Q: The target is the Gnk2-homologous domain of Arabidopsis thaliana cysteine-rich receptor-like protein kinase 25: TYLYHICPNTTTYSRNSSYLTNLRTVLSSLSSPNAAYASLFDNAAAGEENDSNRVYGVFLCRGDVSAEICRDCVAFAANETLQRCPREKVAVIWYDECMVRYSNQSI

The starting design is a 67-residue minibinder: SNYFARFQKGNKSRNSAVAQLEILIEFMSGETRRQLEDVKSRVEKAKSDAEIKKLYDEAVRILRRAQ

Predicted complex (target, then binder):
């Protein structure tokens, strides 16, 4: 169940920019079948190092959920990300079972 | 903080809860921030996964009330 989201509008991107492409790549990586759901944490990045359009992302799952619940939560949160934060370079989306975060700065 | 290094060592349930609270606290102010900081401190000191679960549930309630 959705709990909260934070996406400050102080740093935004154009919907036609490579930031959006890189963000979609990161969200896909975090929600992939190969992500480390049993470890309750994984990260991803997309874009060139030292590029202002590089995106960093993480997920964190609460410690008392199964890998399957963690995966389902991250997939749902990642799918909801652009709807909740359509232009912001930085976002946190928090559900009962997990959190998904992305940023233009390394995290 | 370096979440990757922390997750390589120590209790994963504690590390996840602390990391999530650190992220939320970054964006909070006032009473909500103070309450989350207290929960984080108690998670850092928790002796069991059951205690960590209860503290995480408290953080959930804090955020639900703030909405």

What does the site look like?

A: It is mostly a strand surface, including the target's Ile6, Phe41, Leu60, Val92, Trp94 and Met99, bordered by a loop carrying Arg62, Gly63 and Asp64. The binder meets it with helices 1, 2 and 4. All structures here are computed rather than measured, and each substitution's effect is inferred from how a prediction rates the interface.

Q: What does F4Y do in helix 1, where the binder's Phe4 rests against the target's Phe41?

A: It is disfavored by the calculation, so the starting design remains the baseline. Tyr4 still meets Phe41, but salt bridges to the target's Arg62 and Asp96 disappear elsewhere. The local contacts do not explain the loss.

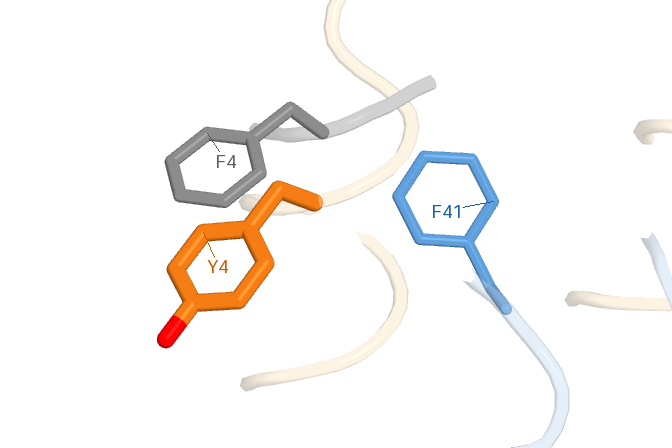
F4Y beside the target's Phe41, with the old side chain gray, the new one orange and the target's residues blue. Only one of the repeated predictions is pictured each time, with dashes for its possible hydrogen bonds; some don't hold up in repeat predictions, and the text doesn't count them.

Q: And S13Y+F27V in helix 2? Ser13 touches the target's Gly63, and Phe27 covers its Ile6, Pro8 and Val92.

A: This variant comes out behind in the prediction. Tyr13 reaches the target's Gly63 and Asp64, while Val27 keeps only Ile6. Poorer coverage of that hydrophobic patch is a plausible cause, though neither substitution is tested alone.

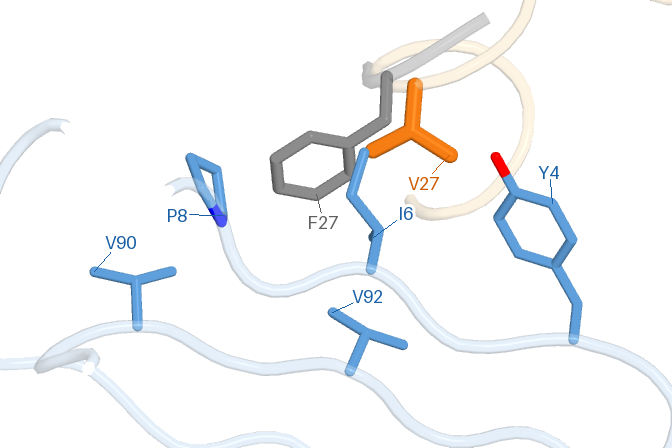
F27V with the target's Ile6, Pro8, Val90 and Val92.

Q: The binder's Ser16 hydrogen-bonds to the backbone of the target's Cys61. How does S16N fare?

A: It is a predicted loss. Asn16 keeps that bond and adds contact with the target's Arg62, but the binder's Gln20 loses its hydrogen bond to the target's Trp94. A larger side chain may shift how helix 2 sits.

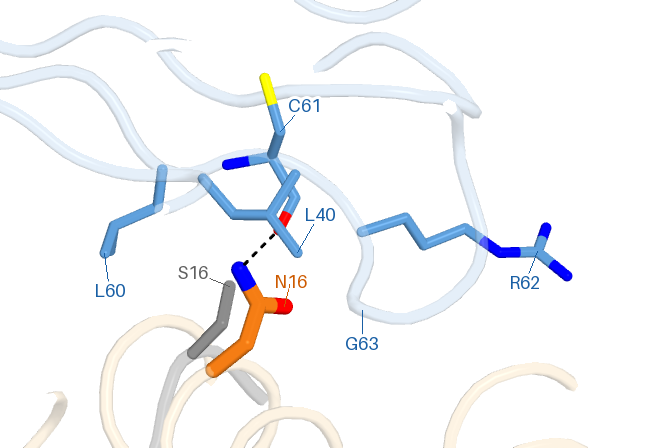
S16N near the target's Leu60, Cys61, Arg62 and Gly63.

Q: What about R34K in helix 3, where Arg34 has no lasting contact with the target?

A: The prediction is essentially unchanged, and the baseline stays. Lys34 does not engage the target either, as fits an exchange of positive side chains away from the interface.

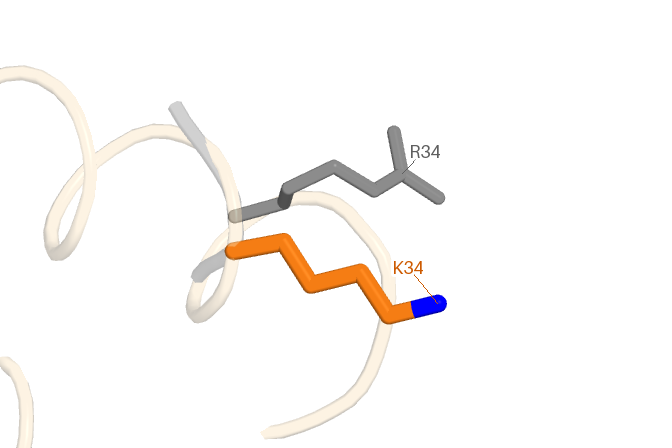
R34K, with no target residue close enough to be drawn.

Q: Met28, in a binder loop, lies against the target's Tyr4. What happens with M28I?

A: It comes out level and is not kept. Ile28 also lies against Tyr4, suggesting that either hydrophobic side chain can serve here.

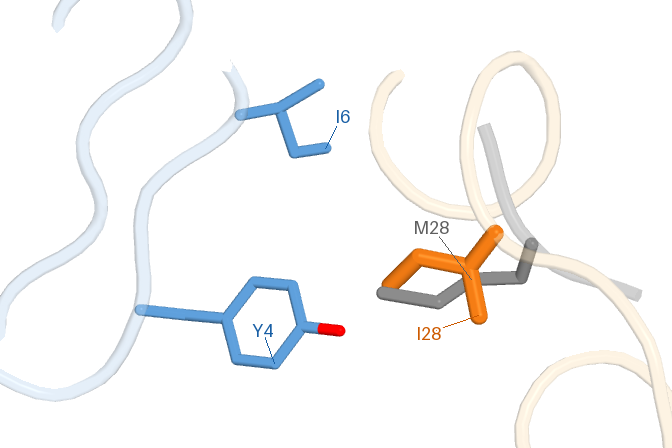
M28I beside the target's Tyr4 and Ile6.

Q: How about S13V+D57K? Ser13 touches the target's Gly63, and Asp57 in helix 4 forms a salt bridge with the target's Arg62.

A: This is a large predicted gain, and it becomes the baseline. Val13 contacts both Gly63 and Asp64 of the target, and the binder's Lys12 now meets Gly63 too. Lys57 gives up the salt bridge and has no consistent partner in this structure. Valine's compact nonpolar surface may fit the loop better, and the charge reversal may suit the target's nearby acidic residues, but their shares cannot be separated.

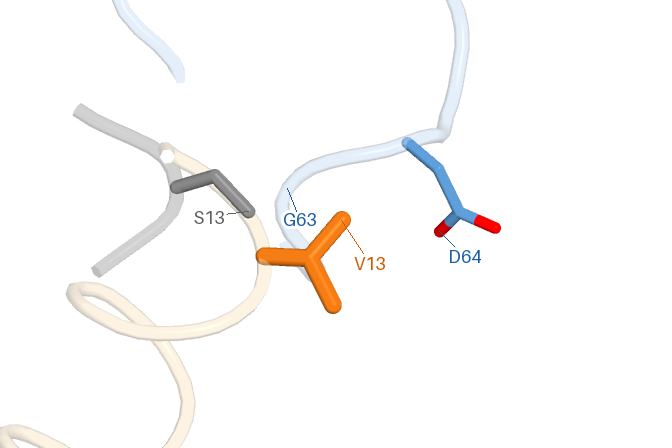
S13V against the target's Gly63 and Asp64.

Q: What does F4Y do on this baseline, with Phe4 still against the target's Phe41?

A: This time the calculation shows no real difference, and Phe4 stays. Tyr4 keeps the same aromatic contact, and its hydroxyl finds no hydrogen-bond partner on the target. The cost of a substitution can apparently depend on the surrounding sequence.

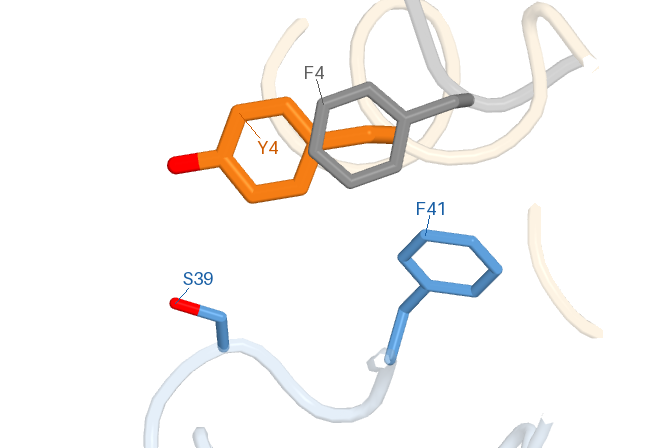
F4Y with the target's Ser39 and Phe41.

Q: And K53V+Y56I in helix 4? Lys53 pairs with the target's Asp64 while close to its like-charged Arg62, and Tyr56 leans on the target's Arg62 and Trp94.

A: The variant ties with the baseline and is set aside. Val53 loses touch with the target, and Ile56 retains only Trp94. Removing the lysine takes away both an attraction and a repulsion, which may roughly cancel.

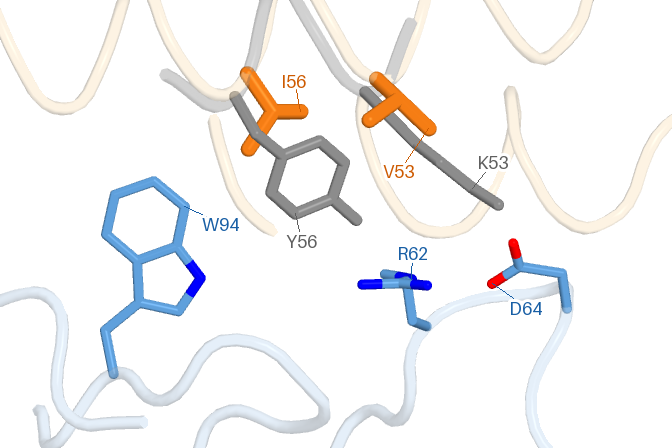
K53V+Y56I near the target's Arg62, Asp64 and Trp94.

Q: What comes of F7M+V60A? Phe7 in helix 1 contacts the target's Leu40 and Phe41, and Val60 in helix 4 its Leu3 and Trp94.

A: The calculation favors neither side, so the baseline holds. Met7 keeps Leu40 but not Phe41, while Ala60 still reaches both of valine's partners. Each substitution could be neutral, or small effects could offset each other.

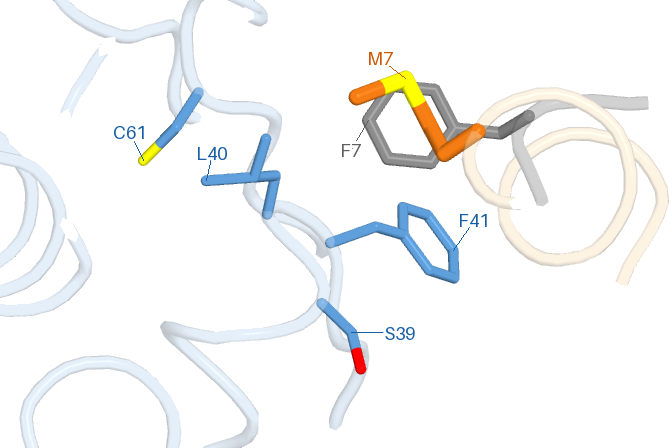
F7M beside the target's Ser39, Leu40, Phe41 and Cys61.

Q: What about A19I+Y56V? Ala19 in helix 2 sits on the target's Leu60, and Tyr56 on its Arg62 and Trp94.

A: This variant is expected to be a stronger binder and becomes the baseline. Ile19 stays on Leu60, Val56 keeps only Trp94, and the binder's Gln20 gains packing against that tryptophan. Isoleucine may fill the space over Leu60 more completely than alanine, although the gain belongs to the pair.

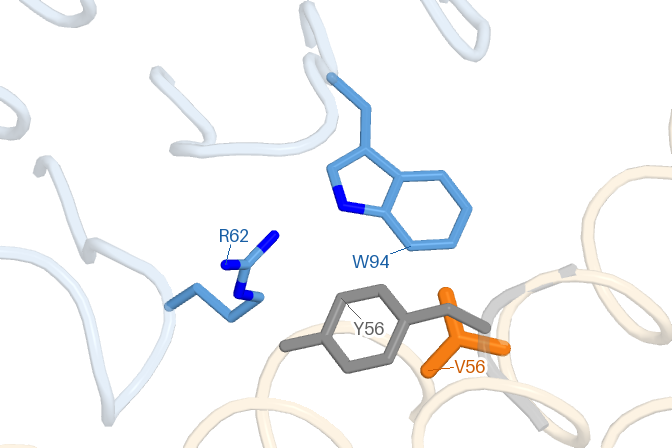
Y56V with the target's Arg62 and Trp94.

Q: How does V13N+S16K compare? Val13 meets the target's Gly63 and Asp64, while Ser16 bonds to its Cys61 backbone and touches its Arg62.

A: It falls far behind in the prediction. Asn13 hydrogen-bonds to the Gly63 backbone but loses Asp64. Lys16 lies against Cys61 and Arg62 without serine's hydrogen bond. A long, positive side chain beside an arginine is probably a poor fit, and losing valine's nonpolar surface may add to the cost.

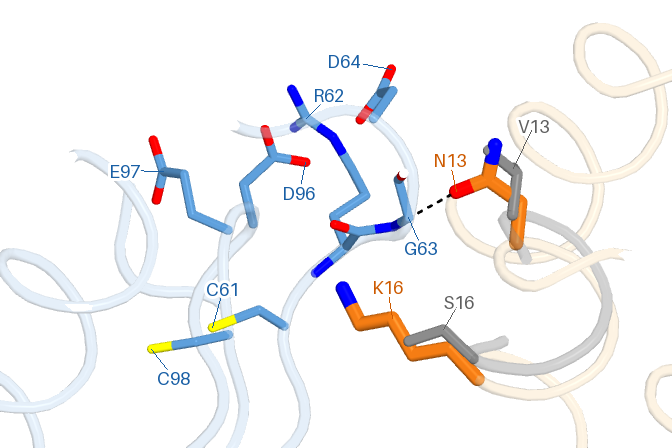
V13N+S16K along the target's Cys61, Arg62, Gly63 and Asp64.

Q: And F7M alone? In this baseline, Phe7 touches the target's Leu40 and Leu60.

A: It is slightly favored by the calculation and is carried forward. Met7 keeps both leucine contacts, and the binder's Gln20 gains a hydrogen bond to the Leu60 backbone. The flexible methionine may let neighboring residues settle a little better, though no benefit shows in its earlier pairing with V60A.

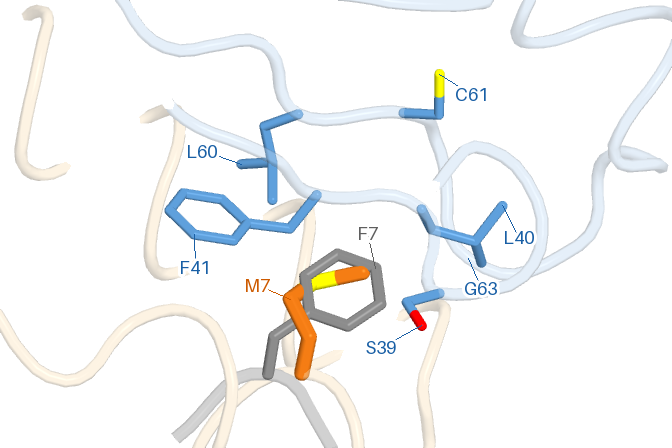
F7M among the target's Leu40, Phe41, Leu60 and Cys61.

Q: What does M28F+V56K do, given that Met28 now touches the target's Ile6, and Val56 its Trp94?

A: The predicted result is about the same, so neither is adopted. Phe28 stays on Ile6. Lys56 keeps Trp94 and adds a salt bridge and a backbone hydrogen bond with the target's Asp96. Such polar contacts may only repay the cost of taking charged groups out of water.

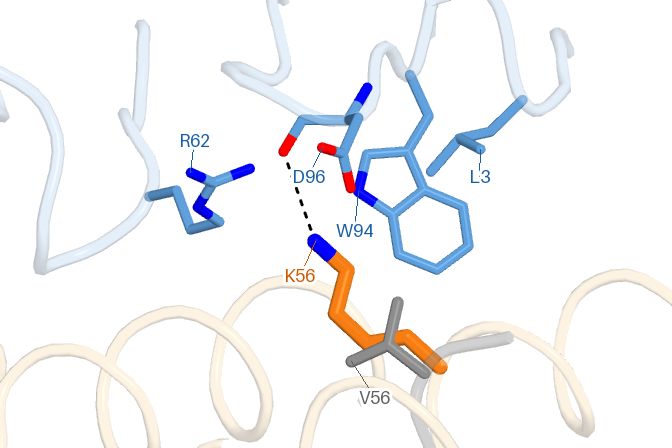
V56K near the target's Leu3, Arg62, Trp94 and Asp96.

Q: How about F27W+K53N? Phe27 spans the target's Ile6, Pro8, Val90 and Val92, and Lys53 still pairs with its Asp64 near Arg62.

A: It is on a par with the baseline, which stays. Trp27 covers the same patch except for Val92, and Asn53 hydrogen-bonds to Asp64. Both replacements seem to preserve much of what the old residues provide.

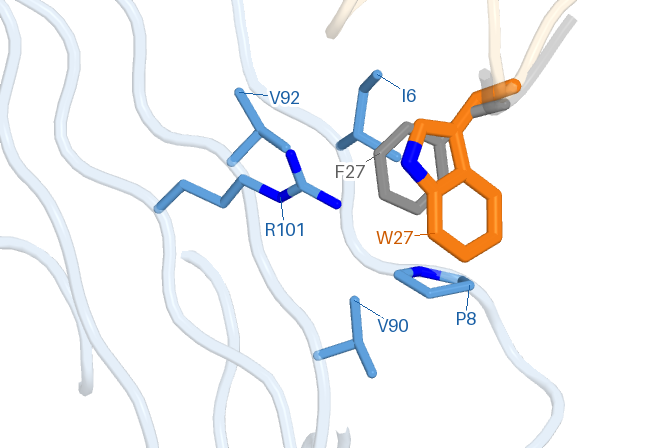
F27W with the target's Ile6, Pro8, Val90, Val92 and Arg101.

Q: And Q8F+F27M? Gln8 in helix 1 hydrogen-bonds to the backbone of the target's Ser39, and Phe27 covers that same hydrophobic patch.

A: This variant is expected to be a weaker binder. Phe8 touches Ser39, but its side chain cannot make the hydrogen bond. Met27 keeps the target's Ile6, Pro8 and Val92 and loses Val90. The missing bond, the missing aromatic ring at position 27, or both could be responsible.

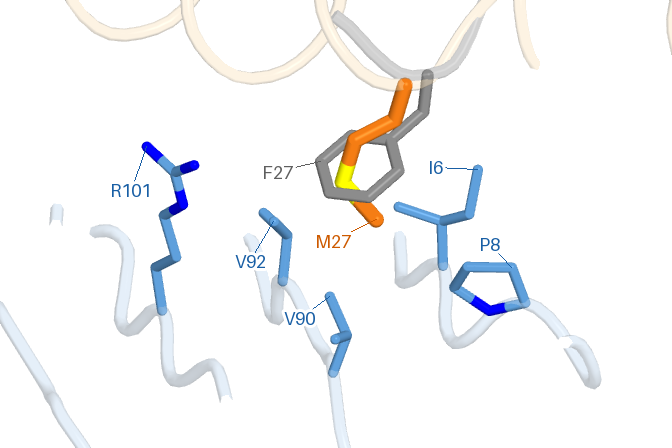
F27M with the target's Ile6, Pro8, Val90, Val92 and Arg101.

Q: Which design is best overall?

A: The one carrying F7M+S13V+A19I+Y56V+D57K, which comes out far ahead of the start and has a confidently predicted interface: SNYFARMQKGNKVRNSAVIQLEILIEFMSGETRRQLEDVKSRVEKAKSDAEIKKLVKEAVRILRRAQ

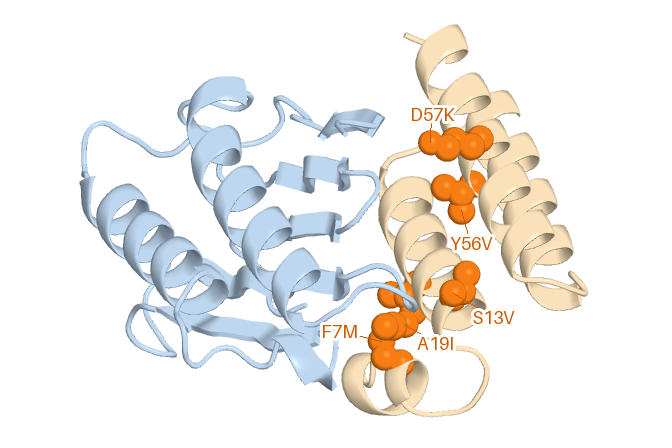
The whole final complex, with the target pale blue, the binder pale orange and the side chains that differ from the start as orange spheres.

Q: So what does this target want from a binder?

A: The predictions favor a largely hydrophobic helix 2 laid across the strands. The binder's Ile19, Ile23 and Leu24 together cover the target's Leu60, Val92, Trp94 and Met99, and an aromatic residue at binder position 27 suits the patch around the target's Ile6 and Pro8. Among the polar residues, the binder's Gln20 hydrogen-bonds to the target's Trp94 and Leu60 backbone, and its Glu26 pairs with the target's Arg101. Facing the target's loop from Arg62 to Asp64, the favored combination is compact, with valine at 13 and serine at 16.

On one flank, the binder's Tyr3 and Phe4 meet the target's Phe41, Met7 lies on its Leu40 and Leu60, and Gln8 bonds to its Ser39 backbone. On the other, the binder's nonpolar Val56, Val60 and Leu63 gather around the target's Trp94, and in the final structure Lys57 pairs with the target's Asp96. Binder positions 28, 53 and 56 appear tolerant of change.

The predictions argue against larger residues at 16. They also suggest avoiding tyrosine or asparagine at 13, valine or methionine at 27, and phenylalanine at 8, although those cautions rest only on paired substitutions.